# Editing a minibinder against oomycete cytochrome b-c1 complex subunit 7

The target was cytochrome b-c1 complex subunit 7 from Oomycota.

Target sequence: MSKLIAKVAALYRKKVGESLTQYGLKYDDVLVDTPEVVTALSWLKKKDYLGRTRRIARAADCGLKRSYLTEELQQVQRPFDNYLYEKVQEAEKLQVERDALTKW

Starting binder sequence: GSEEEEEEIEEELEEEAEKKLEKILEPAFEEIDEAMEYILPTHSPHNFLYEFNIAIGEIGENLMEQAEKIEEEYEEKLKKKLS

Structure prediction before any mutation:
């Protein structure tokens, strides 16, 4: 991947982060519920799972009201605080091990 | 070609490619804004998470495909002018 491609990817990621921030969402909130993501969600501490639930409800409320979070709230958002990333990777690793043991 | 002429050609072609990249970024950013504004008020919570993910992925994939084509054109022009 060249310097030009990396620059485009970085600018796109930044724009995605800005859009998520307007609604108080994190990127990991919108991950597709694959088996690995479902497993990772089951491993979340109660606090983190409840936090996710509240963010999703707040975003839905923003959508119904056709509004964004206040500027003060937007400034403290961390849309790429990827709280599921490591757990999803662990769940994927376990699936690979299971497949290797059962695929002959 | 001298090293100075080759460097000038590289800079000119790179600047041209960057301008093309800027032109594909603008519509992609508009698509994200429109998708986000449409999805939230028209879908249930479960469905809008899915639709956000799909929209971000599709817009991004299309953008990167266009960027790769611009990169390939840059490399072809560079090889041709320096050969």
């Amino acid at each position: 991947m060249s310097k030009l491609i990396a620059k485009v990817a970085a600018l796109y990621r930044k724009k995605v982060g800005e859009s998520l921030t307007q609604y108080g969402l994190k990127y990991d909130d919108v991950l597709v519920d694959t088996p690995e993501v479902v497993t990772a969600l089951s491993w979340l501490k109660k606090k983190d799972y409840l936090g996710r639930t509240r963010r999703i409800a707040r975003a839905a409320d923003c959508g119904l009201k056709r509004s964004y979070l206040t500027e003060e709230l937007q400034q403290v958002q961390r849309p790429f605080d990827n709280y599921l990333y490591e757990k999803v990777q662990e769940a994927e690793k376990l699936q690979v091990e299971r497949d290797a043991l059962t695929k002959w | 070609g001298s090293e100075e002429e080759e460097e000038e050609i590289e800079e000119e072609l790179e600047e041209e490619a960057e301008k093309k990249l800027e032109k594909i970024l603008e519509p992609a950013f508009e698509e994200i804004d429109e998708a986000m504004e449409y999805i939230l008020p028209t879908h249930s919570p479960h469905n809008f998470l899915y639709e956000f993910n799909i929209a971000i992925g599709e817009i991004g994939e299309n953008l990167m495909e266009q960027a790769e084509k611009i990169e390939e054109e840059y490399e072809e022009k560079l090889k041709k002018k320096l050969s």

All structures and effects on binding described here were computed rather than measured.

## Design 1: Leu21Met, Tyr50Arg, Glu71Asp

With Leu21Met, Tyr50Arg and Glu71Asp, computed binding went up relative to the starting binder. Met21, in the binder's first helix, lay against target Leu4 and Val8, as leucine had. In the second helix, Asp71 preserved a hydrogen bond to target Ser2 and packing on Ile5, while Arg50 gave up a marginal contact with target Val32. Binder Leu25 also reached target Val8, but these small shifts did not clearly explain the gain. This design became the current lead.

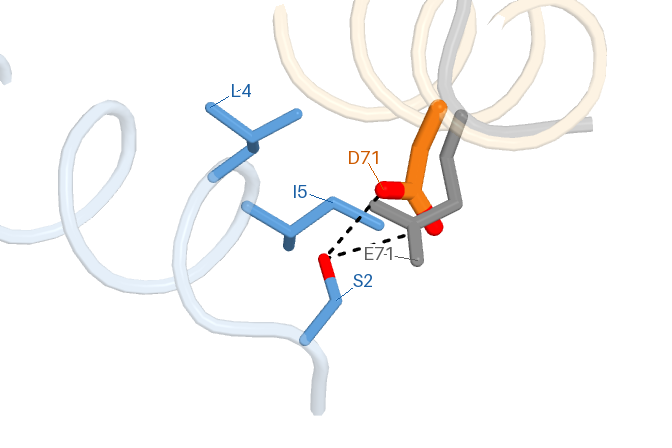
Glu71Asp beside target Ser2, Leu4 and Ile5, with the old side chain gray, the new one orange and target residues blue. Only one of the repeated predictions is pictured each time, with dashes for its possible hydrogen bonds; the text goes by what most predictions agree on, which may be fewer bonds.

## Design 2: Ala55Leu, Ile56Asp

The second-helix edits Ala55Leu and Ile56Asp were strongly disfavored by the calculation. Ile56 had packed against target Val16; aspartate lost that contact, although it added a hydrogen bond to target Tyr12. Leu55 found no stable partner. Burying a carboxylate on a hydrophobic surface probably cost more than the hydrogen bond returned, and neither edit was kept.

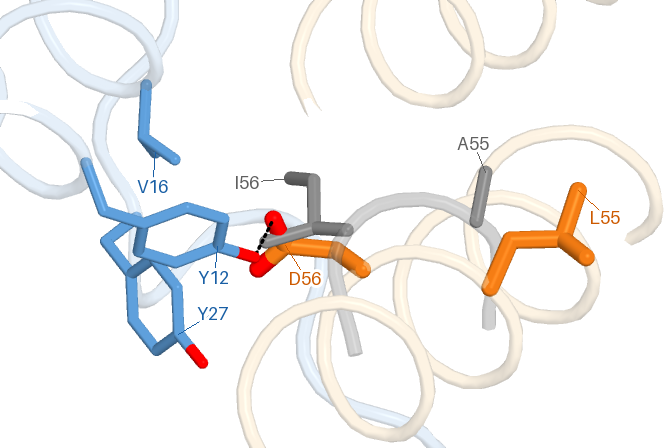
Ile56Asp and Ala55Leu with target Tyr12, Val16 and Tyr27.

## Design 3: Met21Arg, Glu37Gln

Met21Arg and Glu37Gln, both in the first helix, made the modelled interaction much weaker and were dropped. Arg21 still lay along target Leu4 and Val8, but brought a positive charge near target Lys7, a likely source of repulsion. Gln37 lost the glutamate's faint contacts with target Tyr23, Arg66 and Tyr68, which may also have contributed.

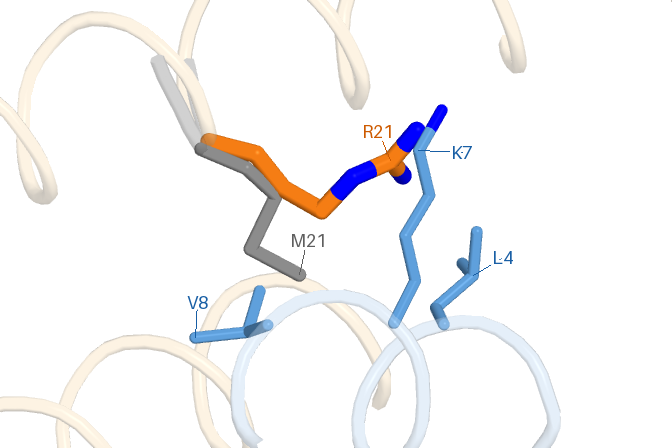
Met21Arg with target Leu4, Lys7 and Val8.

## Design 4: Glu18Tyr, Ile32Val, Phe48Tyr

After Glu18Tyr, Ile32Val and Phe48Tyr, computed binding was about the same. Binder position 18 switched from target Leu4 to Lys7, and the smaller Val32 retained packing on target Tyr12 and Lys15. Tyr48 gained a hydrogen bond to the backbone of target Ala60 but lost contact with target Ile56. Gains and losses may have cancelled, and the current lead stayed.

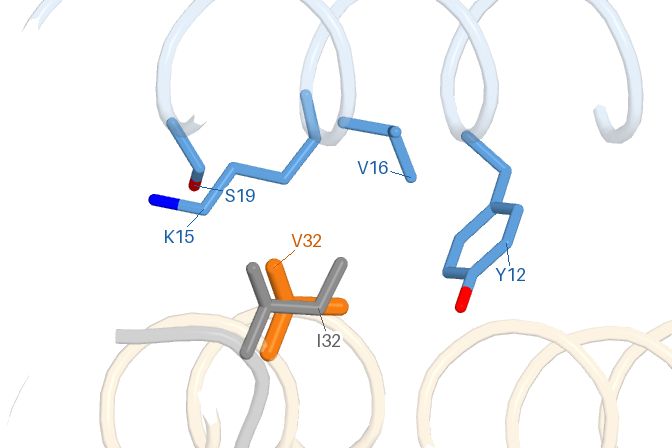
Ile32Val with target Tyr12, Lys15, Val16 and Ser19.

## Design 5: Phe29Leu, Ala55Asn, Leu63Asp

Combining Phe29Leu, Ala55Asn and Leu63Asp sent computed binding sharply down, and the edits were discarded. The binder could not be placed reliably, leaving only the old contacts to interpret. Phe29 had covered target Leu11, Tyr12 and Lys15, Ala55 had grazed Tyr12, and Leu63 had rested on target Val8 and Tyr12. A charge in that last hydrophobic contact was a plausible cause.

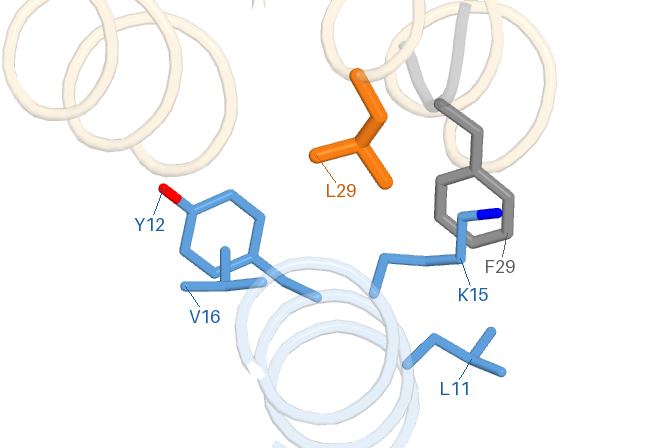
Phe29Leu with target Leu11, Tyr12, Lys15 and Val16.

## Design 6: Phe29Leu, Asp71Asn, Tyr74Met

Phe29Leu, this time with Asp71Asn and Tyr74Met, left the modelled interaction essentially unchanged. Leu29 held only target Lys15. Asn71 and Met74 both shifted to target Met1 from nearby N-terminal residues, with Asn71 hydrogen bonding to its backbone. Elsewhere, binder Arg50 formed a salt bridge with target Asp33. The edits were not adopted, but they suggested that Leu29 alone had not caused the drop in design 5.

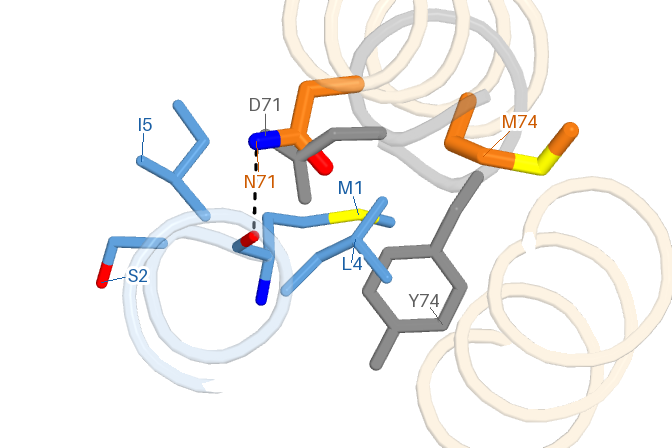
Asp71Asn and Tyr74Met with target Met1, Ser2, Leu4 and Ile5.

## Design 7: Leu25Phe, Met64Trp, Asp71Val

Leu25Phe, Met64Trp and Asp71Val were heavily disfavored by the calculation and set aside. No trustworthy arrangement of the complex emerged. In the current lead, binder Leu25 met target Val8 and Leu11, and Met64 met target Ile5 and Ala9. Aromatic rings may have been too bulky between these helices, and valine could not supply a side-chain hydrogen bond to target Ser2.

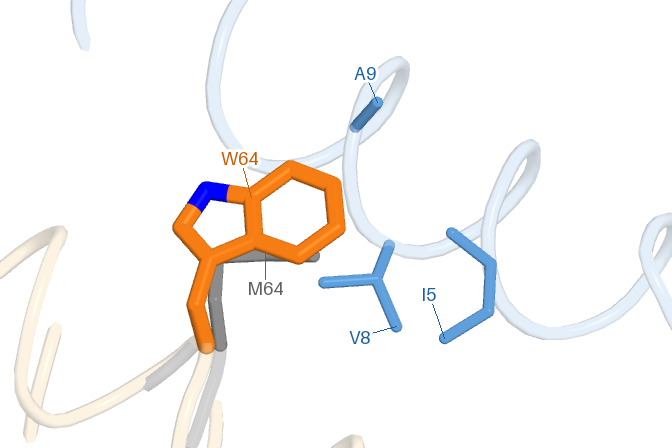
Met64Trp with target Ile5, Val8 and Ala9.

## Design 8: Glu14Met, Ile32Arg, Glu68Lys

With Glu14Met, Ile32Arg and Glu68Lys, the modelled interaction became far weaker. Ile32 had packed on target Tyr12 and Lys15. Arginine left Tyr12 and hydrogen bonded to target Ser19, but its charge sat near Lys15, probably unfavorably. Lys68 lost most of the glutamate's packing on target Ile5. Closer contact between Met14 and target Leu4 evidently did not compensate, and the current lead stood.

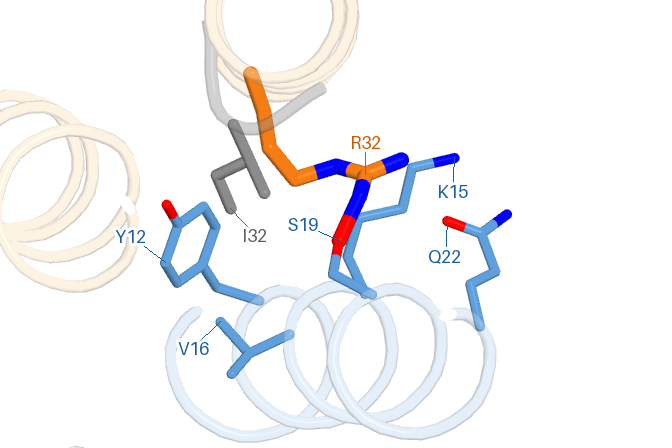
Ile32Arg with target Tyr12, Lys15, Val16, Ser19 and Gln22.

## Design 9: Arg50Lys, Ile59Arg, Tyr74Trp

Arg50Lys, Ile59Arg and Tyr74Trp lowered computed binding steeply and were not kept. Ile59 had rested against the ring of target Tyr12, which arginine only brushed. Trp74 lost the tyrosine's contact with target Leu4, while binder position 50 had no lasting partner before or after. Trading hydrophobic cover on Tyr12 for a flexible, charged side chain seemed the likeliest cost.

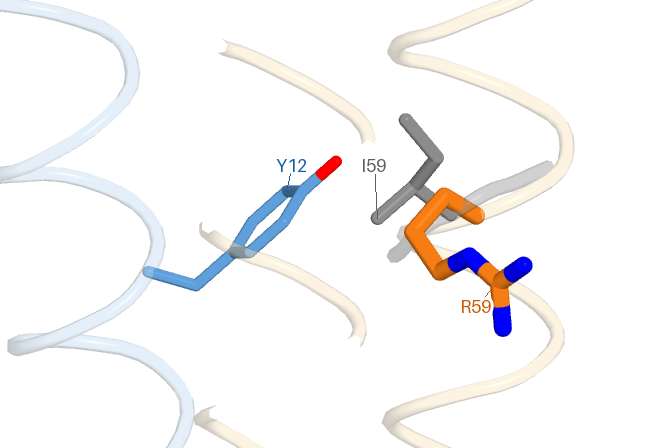
Ile59Arg with target Tyr12.

## Design 10: Phe29Tyr, Asp33Trp, Ala67Val

The design carrying Phe29Tyr, Asp33Trp and Ala67Val was strongly disfavored by the calculation and went no further. Replacing binder Asp33 exchanged a salt bridge with target Lys15 for a hydrogen bond to target Tyr68. Tyr29 kept Lys15 but lost target Leu11 and Tyr12. These losses probably outweighed the extra reach of Val67, which touched target Ile5 as well as Val8.

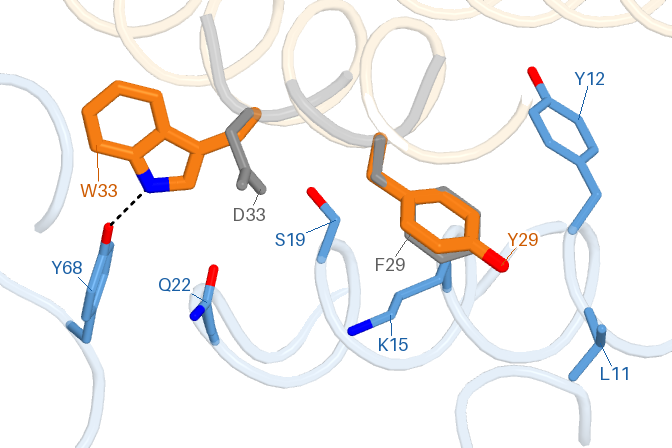
Phe29Tyr and Asp33Trp with target Leu11, Tyr12, Lys15 and Tyr68.

## Design 11: Ile32Leu, Tyr74Phe

Ile32Leu and Tyr74Phe made the modelled interaction stronger. Leu32 packed on target Lys15 and Val16, where isoleucine had met Tyr12 and Lys15. Phe74 no longer held target Leu4. Leucine branches farther from the backbone and generally suits helices better, so either fit or helix stability may have helped, although neither edit was tested alone. Both were carried into the current lead.

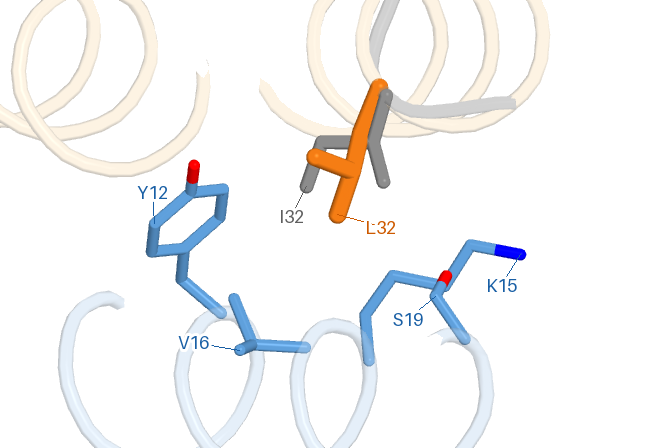
Ile32Leu with target Tyr12, Lys15, Val16 and Ser19.

## Design 12: Glu34Arg, Leu40Ala, Phe48Met

Together, Glu34Arg, Leu40Ala and Phe48Met were favored by the calculation. Ala40 kept target Tyr23 but released Ala59 and Gly63, while Met48 lay on target Ala59 and Ala60 instead of Ile56 and Ala60. Binder position 34 remained without a partner.

Nearby, binder Pro45 gained packing on target Ala60, binder His46 hydrogen bonded to target Asp33, and binder Leu49 reached target Leu25. Less bulk around the turn between the helices may have let this end settle against the target. The design became the current lead.

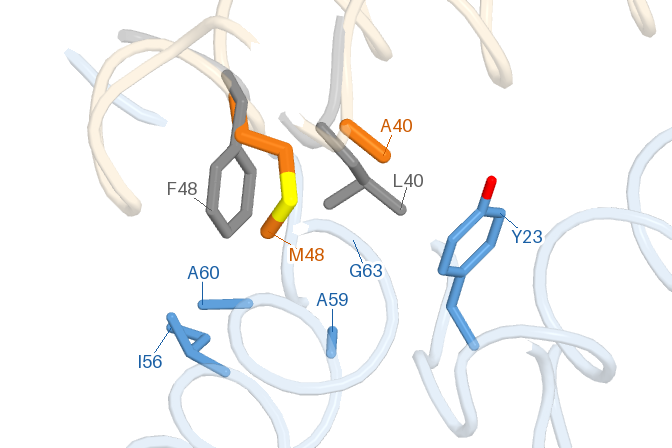
Leu40Ala and Phe48Met with target Tyr23, Ile56, Ala59, Ala60 and Gly63.

## Design 13: Glu18Lys, Phe29Pro, Ile59Val

After Glu18Lys, Phe29Pro and Ile59Val, computed binding fell far below that of the current lead, which was retained. Lys18 and Val59 kept their respective target partners, Leu4 and Tyr12. Pro29, however, lost target Leu11 and Tyr12 and scarcely reached Lys15. Proline may also have distorted the first helix, since binder Asp33 lost its salt bridge and Glu37 its hydrogen bond to target Tyr68.

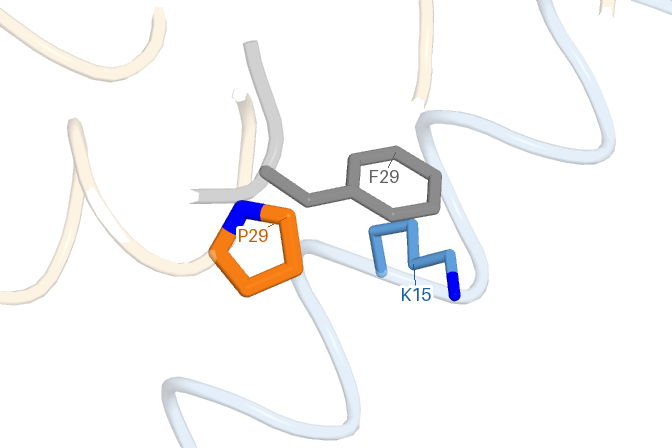
Phe29Pro with target Lys15, the old binder overlaid on the new pose.

## Design 14: Ile56Leu, Glu75Leu

Ile56Leu and Glu75Leu made little difference to computed binding and were not adopted. Leu56 preserved the backbone hydrogen bond to target Tyr12 and packing on Val16, and also reached target Tyr27. Leu75, like the glutamate, made no persistent contact. Packing on target Tyr23 and Leu25 was lost elsewhere, perhaps offsetting the addition. Unlike aspartate, another aliphatic residue appeared acceptable at binder position 56.

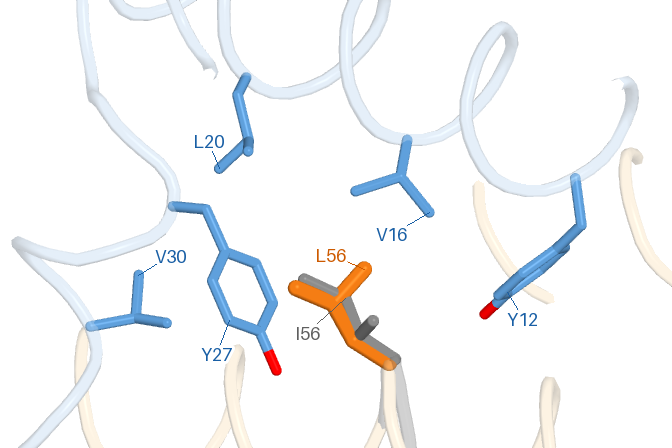
Ile56Leu with target Tyr12, Val16, Leu20, Tyr27 and Val30.

## Design 15: Met21Tyr, Ala40Val, Leu49Gly

Met21Tyr, Ala40Val and Leu49Gly greatly weakened the modelled interaction and were rejected. Leu49 had nestled among target Leu25, Val30, Val32 and Ile56, whereas glycine only skimmed Val30. The contacts gained by binder Pro45 and His46 disappeared too. Tyr21 kept target Leu4 and Val8, and Val40 added target Gly63, so removing the leucine side chain was the most plausible cause.

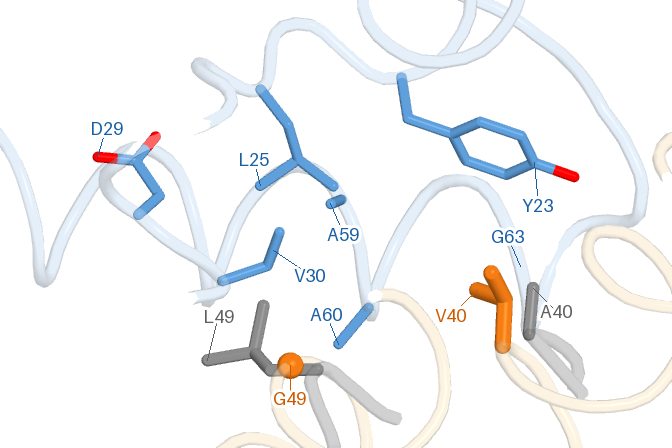
Ala40Val and Leu49Gly with target Tyr23, Leu25, Val30 and Gly63.

## Design 16: Leu49Phe, Ala55Val

With Leu49Phe and Ala55Val, computed binding went down, so the current lead remained. Phe49 retained target Leu25, Val30 and Ile56 but exchanged Val32 for Ala59, and binder His46 lost its hydrogen bond to target Asp33. Val55 stayed at the fringe of target Tyr12. The ring at position 49 probably offered suitable chemistry in a less suitable shape.

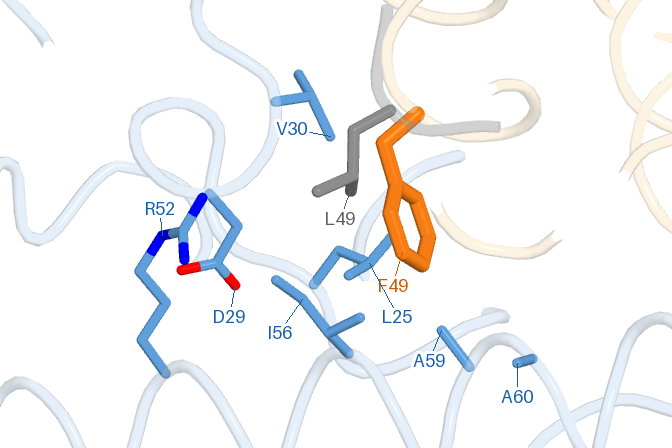
Leu49Phe with target Leu25, Val30, Ile56 and Ala59.

## Design 17: Leu63Met, Glu75His

Leu63Met and Glu75His were neither favored nor disfavored by the calculation, and were not carried forward. Met63 covered target Val8 and Tyr12 as leucine had, and His75 made only glancing contact with target Ser2. Binder Met64 and Ala67 lost some packing, but methionine seemed an adequate hydrophobic substitute.

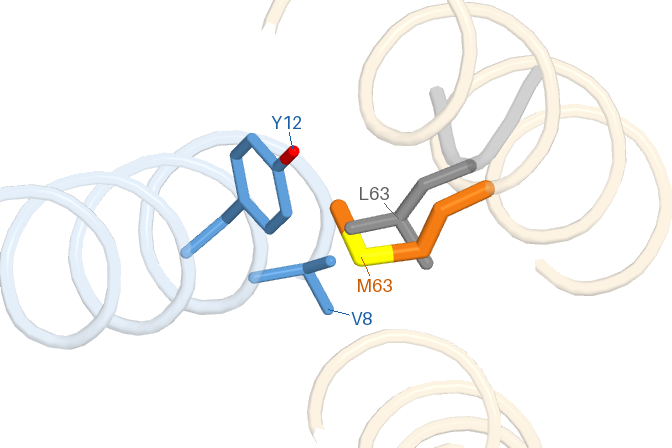
Leu63Met with target Val8 and Tyr12.

## Design 18: Leu49Val, Gly60Pro

Leu49Val and Gly60Pro left the modelled interaction much weaker, and neither was kept. The shorter Val49 held target Val30 and Ile56 but no longer reached target Leu25 or Val32. Pro60 packed against target Tyr12 without the backbone hydrogen bond that glycine had made. Reduced packing, the missing bond and proline's strain on the second helix could each have contributed.

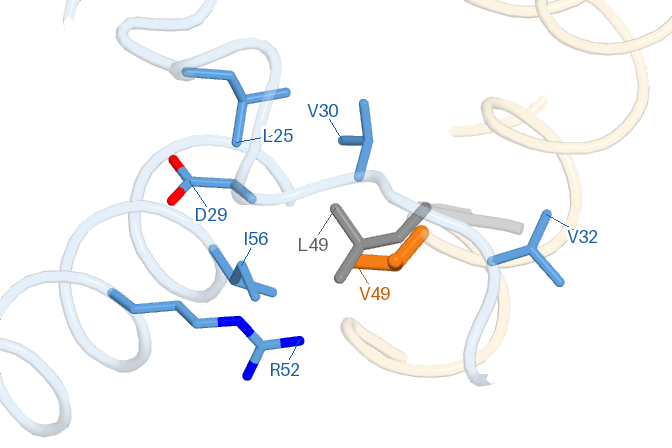
Leu49Val with target Leu25, Val30, Val32 and Ile56.

## The resulting binder

Design 12 was the best overall, with predicted binding far stronger than at the start. It carried Leu21Met, Ile32Leu, Glu34Arg, Leu40Ala, Phe48Met, Tyr50Arg, Glu71Asp and Tyr74Phe.

Final sequence: GSEEEEEEIEEELEEEAEKKMEKILEPAFEELDRAMEYIAPTHSPHNMLREFNIAIGEIGENLMEQAEKIDEEFEEKLKKKLS

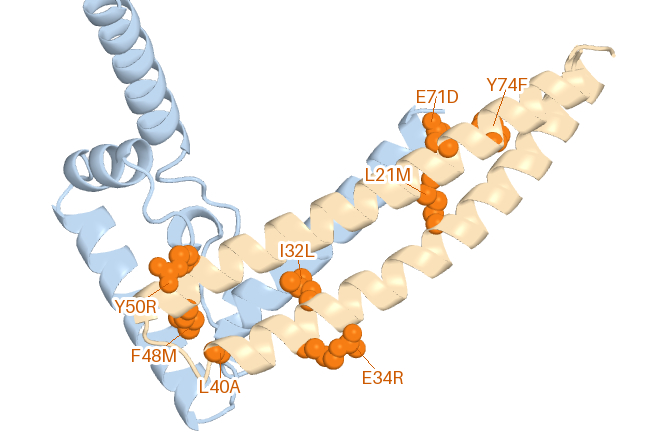
The final complex, with the target pale blue, the binder pale orange and side chains that differ from the start as orange spheres.

## What the predictions favored

Because edits came in groups, preferences at single positions were inferred. The predictions favored hydrophobic cover along the target helix from Leu4 to Val16, supplied by binder Met21, Leu25, Phe29, Leu32, Ile56, Ile59, Leu63 and Met64. Target Tyr12 was central, receiving both packing and backbone hydrogen bonds from binder Ile56 and Gly60. Leucine at binder position 29 or 56 and methionine at 63 were tolerated. Polar contacts bordered this surface, with binder Asp33 paired to target Lys15, Glu37 to target Tyr68, and His46 to target Asp33.

Near the binder's turn, the calculation preferred leucine at 49 to glycine, valine or phenylalanine for the patch formed by target Leu25, Val30, Val32 and Ile56. Binder Phe52 shared that patch, and the best design flanked it with a small Ala40 and a flexible Met48.

The predictions argued against arginine at binder positions 21 and 32, near target lysines, and against charges at 56, 59 or 63. They also disfavored designs that put proline in the middle of either helix, placed aromatic rings at both 25 and 64, or gave up the salt bridge to target Lys15.